Sequence variants of a minibinder against a ParD-like antitoxin

The target is a ParD-like antitoxin of a type II toxin-antitoxin system from Alphaproteobacteria.

Target sequence: MPRYITLRPDLYEQLRQEASLQNRTIQSQALHWLSIGRAIESSGLYTHADLSALLERFDTETGPEEPT

Starting binder sequence: SDYRVRVSSPRDVALIILGMMITRALRALRRRLERGPVDVDELERTLEEIFRENRDAVGDDEGDIAAFRRFAEALVRAARAS

A model of the two together, with the target as the first chain:
């Protein structure tokens, strides 16, 4: 079953900008990048643990930003 | 506004980020190739520059740097095979 995941604001903004440039929905752009990442993972150059460790450093501040 | 995307598992976020970084690297490579052919050393310098410009997304940890180095090696290998 699909689920919704909150992305870091800087990652989401890059996703939105690329989707606009490619004339895709945000969701379609996310799936496009997912397919590329899966191809790289299947190449054997990264282990799942390497990716998880990298993402933990990117996603430590997920969630809504505090208003000013 | 809520920064959500629909995925099959939380692990997919890692693959989306990987795909974004590879796409940015390939875009920079394509722009360079429009100016003429490159050799392997120039390709590596271009990829290192791209990853350096995006270091904030990776961090400064030795493990993260090694992961990006493996990305660069994969891109070079793929470019040579094509």
């Amino acid at each position: 079953m699909p689920r919704y995941i909150t992305l870091r604001p800087d990652l989401y903004e890059q996703l939105r900008q690329e989707a606009s440039l490619q004339n895709r929905t945000i969701q379609s752009q996310a799936l496009h990048w997912l397919s590329i990442g899966r191809a790289i993972e299947s190449s054997g150059l990264y282990t799942h643990a390497d990716l998880s460790a990298l993402l933990e450093r990117f996603d430590t501040e997920t969630g809504p930003e505090e208003p000013t | 506004s809520d920064y959500r995307v629909r995925v099959s598992s939380p692990r997919d976020v890692a693959l989306i980020i990987l795909g974004m970084m590879i796409t940015r690297a390939l875009r920079a490579l394509r722009r360079r190739l429009e100016r003429g052919p490159v050799d392997v050393d120039e390709l590596e310098r271009t990829l290192e520059e791209i990853f350096r410009e995006n270091r904030d997304a990776v961090g400064d940890d030795e493990g993260d740097i090694a992961a990006f180095r493996r990305f660069a090696e994969a891109l070079v290998r793929a470019a040579r095979a094509s």

All structures and binding effects described here are computed, and none has been measured.

1. Computed for L15M+R24L: weaker binding than the starting design, which remains the incumbent. In binder helix 1, Met15 keeps leucine's contacts with target Leu34, Arg38 and Glu41 but loses Gly37. Leu24 cannot make arginine's hydrogen bond to target Gln14. The pose also shifts, and either substitution could be responsible.

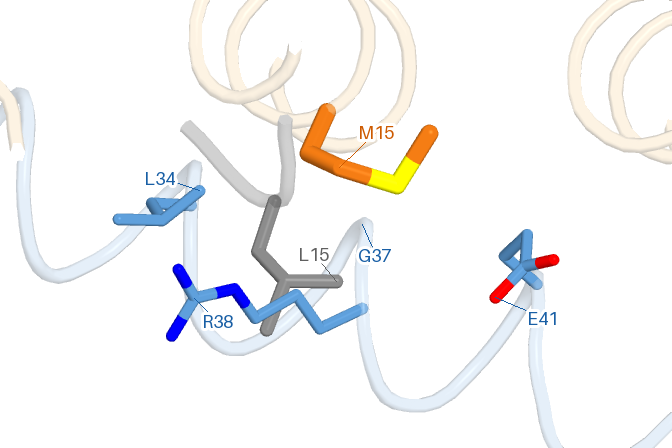
L15M beside target Leu34, Gly37, Arg38 and Glu41, with the old side chain gray, the new one orange and target residues blue. In every panel, a dashed line is a polar contact in that particular model; the text follows the consensus of the predictions, so the two can differ.

2. Versus the incumbent, G19V is predicted to bind far worse. Gly19, in binder helix 1, just grazes target Trp33, Ile36 and Gly37, and the valine variant cannot be placed reliably. Glycine lets helices approach closely, so a branched side chain probably has no room here.

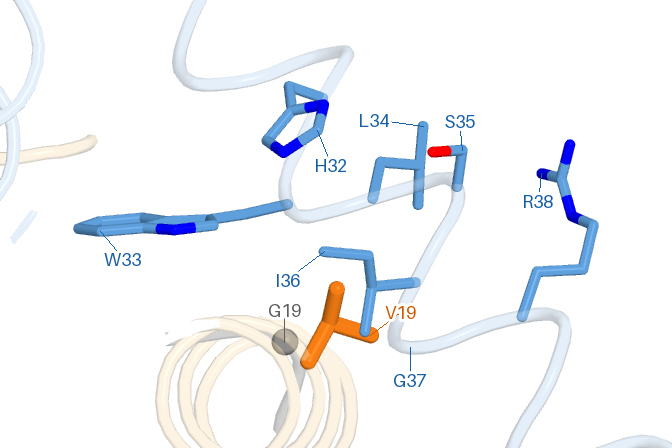
G19V laid onto the earlier pose, near target Trp33, Ile36 and Gly37.

3. For L18K+R77K, predicted affinity is about level, and the incumbent stays. Leu18 in binder helix 1 rests against target Gly37 and Ile40, whereas lysine only brushes Gly37 and Glu41. Position 77, in helix 3, has no stable contact either way. Gains elsewhere, including a salt bridge from binder Arg30 to target Asp59, may offset the lost packing.

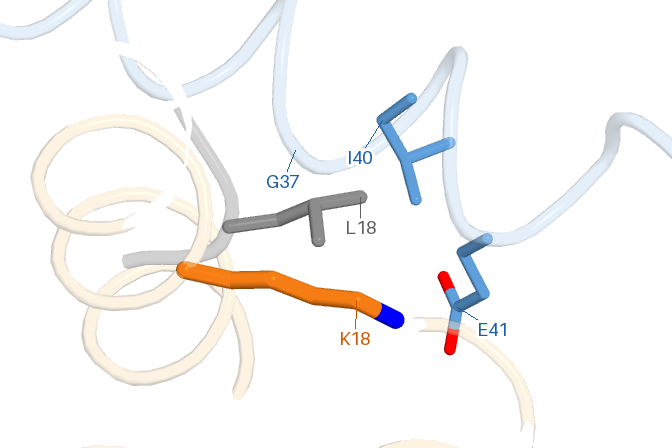
L18K with target Gly37, Ile40 and Glu41.

4. Consider G19Q: modelled affinity falls far below the incumbent's. Glycine's light contact with the target helix around Gly37 again gives way to an uncertain pose. A flexible polar side chain fares as poorly as a branched hydrophobic one, suggesting that space is the constraint.

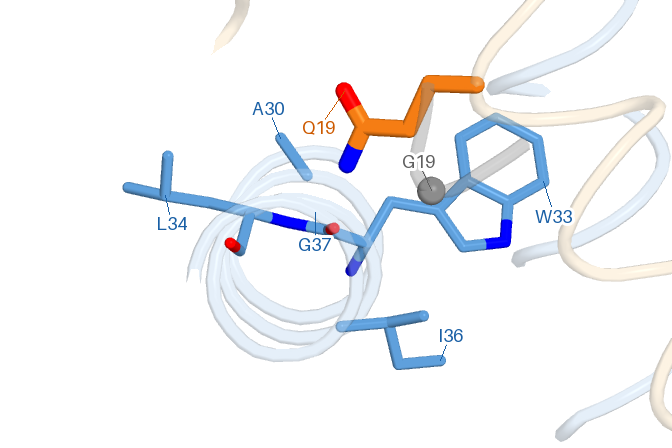
G19Q laid onto the earlier pose, near target Ala30, Trp33, Leu34, Ile36 and Gly37.

5. The computed result for Y3I is weaker binding. Tyr3, in the loop before the binder's strand, lies against target Pro9 and Tyr12 and shares a backbone hydrogen bond with target Leu7. Isoleucine yields no dependable pose, perhaps because a flat ring fits this surface better than a branched aliphatic group.

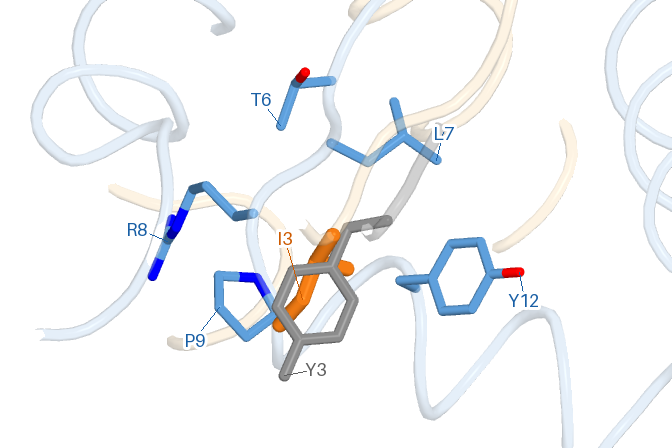
Y3I laid onto the earlier pose, near target Leu7, Pro9 and Tyr12.

6. Against the incumbent, Y3H is predicted to bind better, and it is carried forward. His3 preserves the backbone bond to target Leu7 and the packing with Pro9 and Tyr12, consistent with a preference for a ring. Farther away, binder Leu26 gains target Phe58 and binder Arg30 pairs with target Asp59. The local contacts do not explain histidine's advantage over tyrosine.

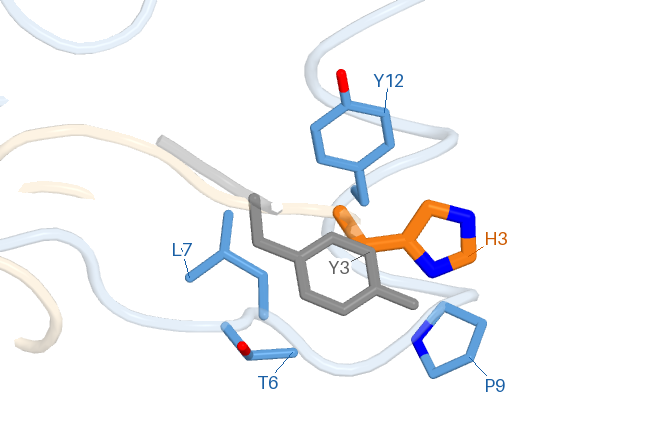
Y3H with target Thr6, Leu7, Pro9 and Tyr12.

7. With I16L+L26R, predicted affinity is sharply down. In binder helix 1, Leu16 retains target Ala30, Trp33 and Leu34 and adds Leu11. Leu26 lies on the target's hydrophobic Leu54, Leu55 and Phe58; arginine loses Leu54 while gaining a salt bridge to Asp59 and a hydrogen bond to the Phe58 backbone. Placing a charge on this patch may cost more than those bonds return, although I16L could also be at fault.

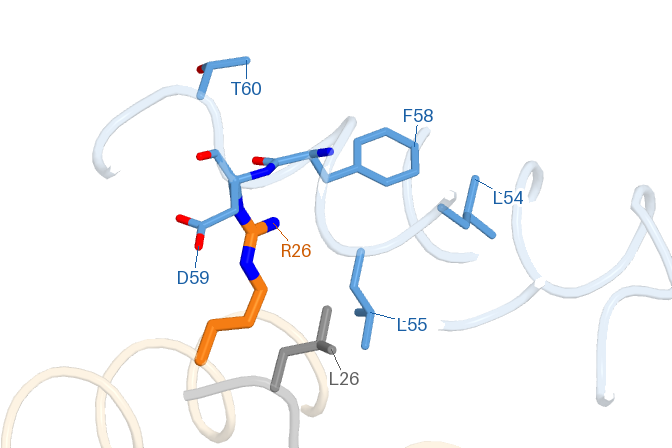
L26R with target Leu54, Leu55, Phe58 and Asp59.

8. Take L75F, which lowers modelled affinity relative to the incumbent. Leu75 in binder helix 3 touches target Leu51, but phenylalanine finds no lasting contact. The pose shifts, separating binder Leu26 from target Leu55 and Phe58, and binder Arg30 from target Asp59. The larger ring may disturb how the helices sit on the target.

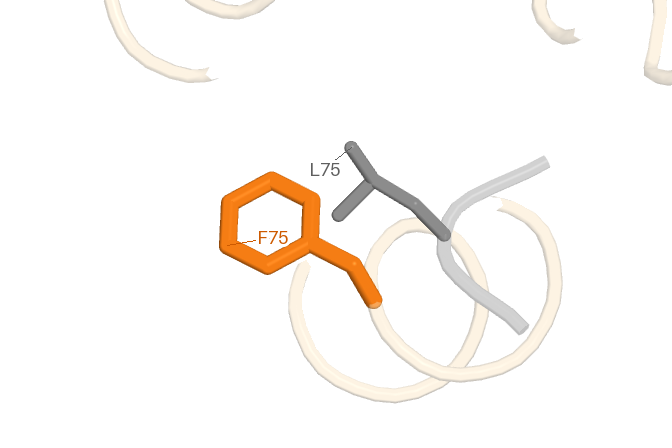
L75F, with no target residue near enough to draw.

9. Computed for R24Q: weaker binding. Arginine and glutamine at this helix 1 position both hydrogen-bond to target Gln14, while binder Ala67 loses target Ile40 in the variant. Arginine's length or charge may matter, but the contacts offer no clear explanation.

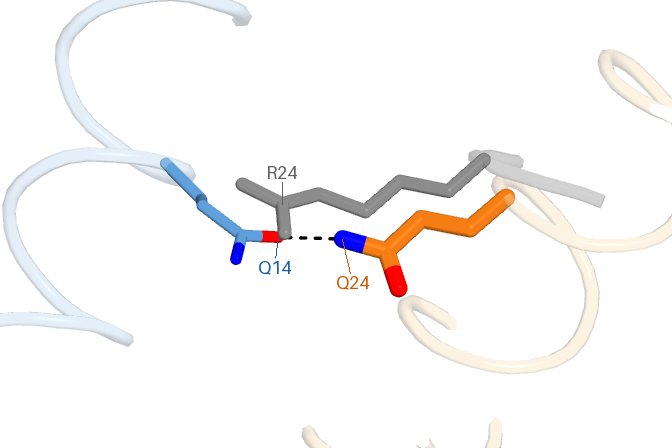
R24Q with target Gln14.

10. Versus the incumbent, P10E+R24Q is expected to bind about equally well, and it is not kept. Pro10, early in binder helix 1, skims target Arg3, whereas glutamate packs against target Ile5. Gln24 maintains the bond to target Gln14. Since R24Q alone is unfavorable, P10E appears to compensate, possibly through that packing.

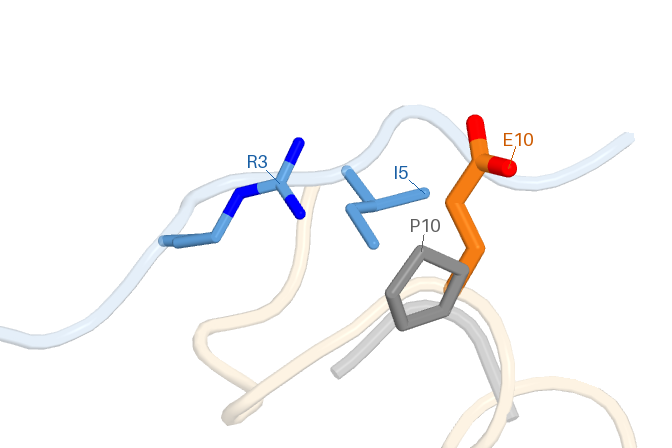
P10E with target Arg3 and Ile5.

11. For V7D+S8P, predicted affinity drops steeply. Binder Val7 pairs its backbone with target Arg3 and packs against Ile5, while Ser8 in the following loop grazes target Met1. The variant has no reliable pose. Aspartate is a poor strand former and proline restricts the backbone, so either could upset the pairing of binder and target strands.

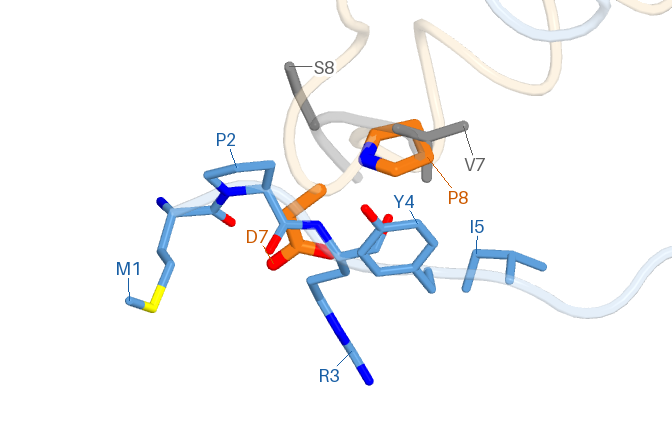
V7D+S8P laid onto the earlier pose, alongside target Met1 through Ile5.

12. Consider H3Y+I16L: computed affinity is greatly lowered. In the incumbent, His3 meets target Leu7, Pro9 and Tyr12, and Ile16 meets target Ala30, Trp33 and Leu34; the variant's placement is uncertain. Restoring tyrosine undoes an earlier gain. I16L again accompanies a large loss, which casts suspicion on leucine's shape without isolating its effect.

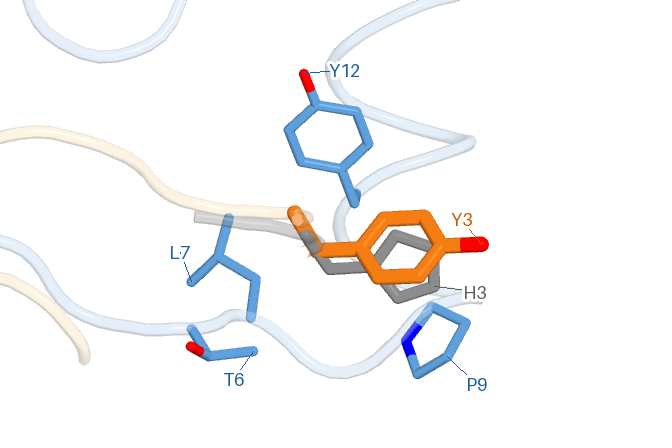
H3Y with target Thr6, Leu7, Pro9 and Tyr12.

13. The computed result for D2P+A78F is much tighter binding, making this the incumbent. Ala78 in binder helix 3 scarcely reaches target His48 and Leu51, while phenylalanine packs against both, plus Ser52 and Leu55. In the binder's opening loop, Pro2 brushes target Tyr12, where aspartate has no stable contact. Covering a largely hydrophobic surface with the ring is a plausible cause, but the two substitutions are not tested separately.

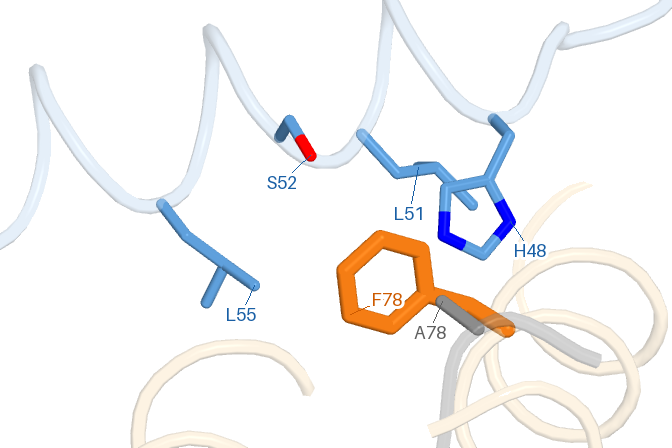
A78F with target His48, Leu51, Ser52 and Leu55.

14. Against the incumbent, V13G+D64V is predicted to bind better, and both substitutions are carried forward. In binder helix 1, Gly13 gives up valine's packing with target Ile5 and Leu7, while nearby binder Val7 gains packing with target Arg3 and Tyr4. In helix 3, Val64 removes a negative charge close to target Glu41 and hardly touches that residue. Relief of repulsion, resettling of the strand, or both could account for the gain.

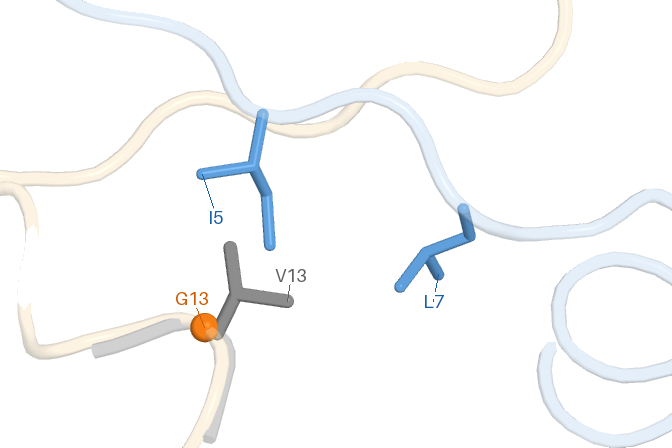
V13G with target Ile5 and Leu7.

15. With D12F+R30K, predicted affinity is down. In binder helix 1, Phe12 still contacts target Leu34 but forfeits aspartate's salt bridge to Arg38. Lys30 forms a salt bridge to target Asp59, which the incumbent's Arg30 only grazes. The binder's strand also loses packing. The new charge pair may not repay these losses, though the individual effects are unresolved.

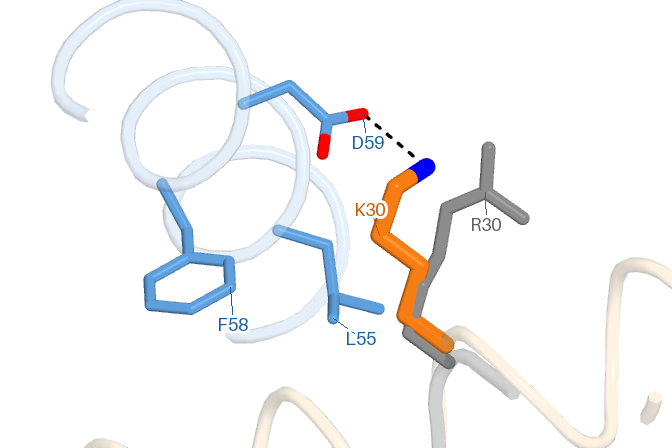
R30K with target Leu55, Phe58 and Asp59.

16. Take G63Y, which leaves modelled affinity about where it was and is not adopted. Gly63 in binder helix 3 is at the edge of contact with target Glu41, and tyrosine packs against that residue. An aromatic ring probably gains little from covering a charged side chain.

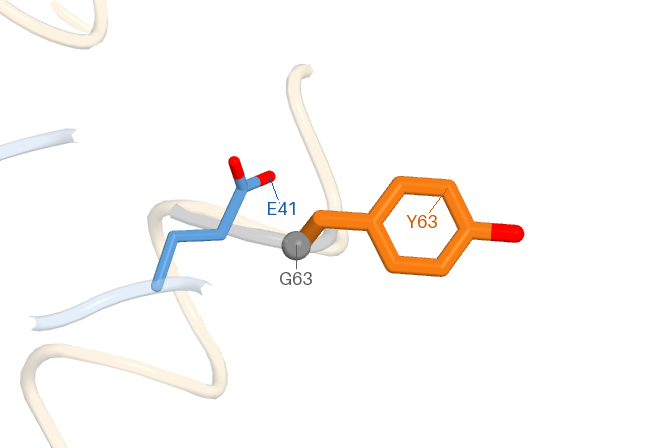
G63Y with target Glu41.

17. Computed for L15I: essentially unaltered binding, so the incumbent stands. Both isomers at this helix 1 position touch target Leu34 and Arg38, with isoleucine trading Glu41 for Gly37. The site seems to tolerate either branching pattern.

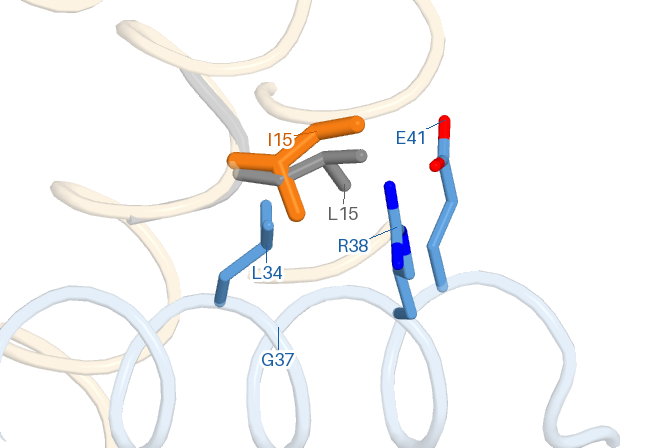
L15I with target Leu34, Gly37, Arg38 and Glu41.

The best design overall is variant 14, which carries D2P+Y3H+V13G+D64V+A78F. It is predicted to bind far better than the start, and its interface is modelled with confidence.

Final binder sequence: SPHRVRVSSPRDGALIILGMMITRALRALRRRLERGPVDVDELERTLEEIFRENRDAVGDDEGVIAAFRRFAEALVRFARAS

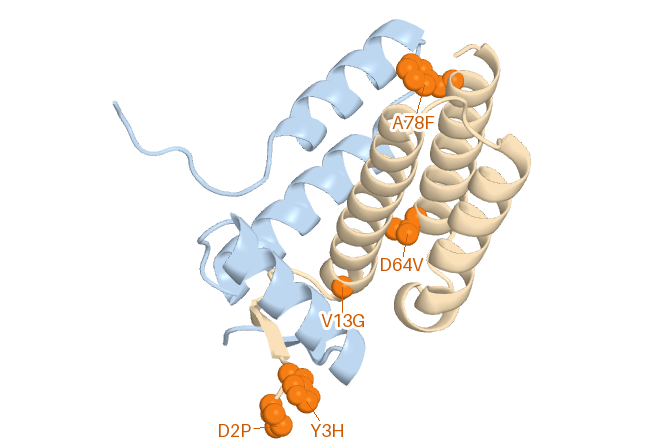
The whole final complex, with the target pale blue, the binder pale orange and side chains that differ from the start as orange spheres.

For this target, the predictions favor a binder that combines strand pairing with hydrophobic helix packing. Binder His3, Val5 and Val7 make backbone hydrogen bonds to target Leu7, Ile5 and Arg3, respectively. Position 3 does best with histidine among the residues tried, and positions 7 and 8 with a sequence compatible with the strand.

Along binder helix 1, the predictions favor glycine at 19, leucine or isoleucine at 15, and arginine at 24 facing target Gln14. Paired substitutions give more tentative support to keeping binder Asp12 opposite target Arg38, Ile16 against target Trp33 and Leu34, and Leu26 on target Leu54, Leu55 and Phe58. In helix 3, they favor Leu75 against target Leu51 and, again from paired substitutions, an aromatic residue at 78 and an uncharged one at 64 near target Glu41.

The predictions argue against adding a side chain at binder position 19, placing isoleucine at 3, enlarging Leu75 to phenylalanine, or introducing aspartate and proline together at the end of the strand. Variants that gain a salt bridge to target Asp59 while giving up established contacts show no predicted advantage.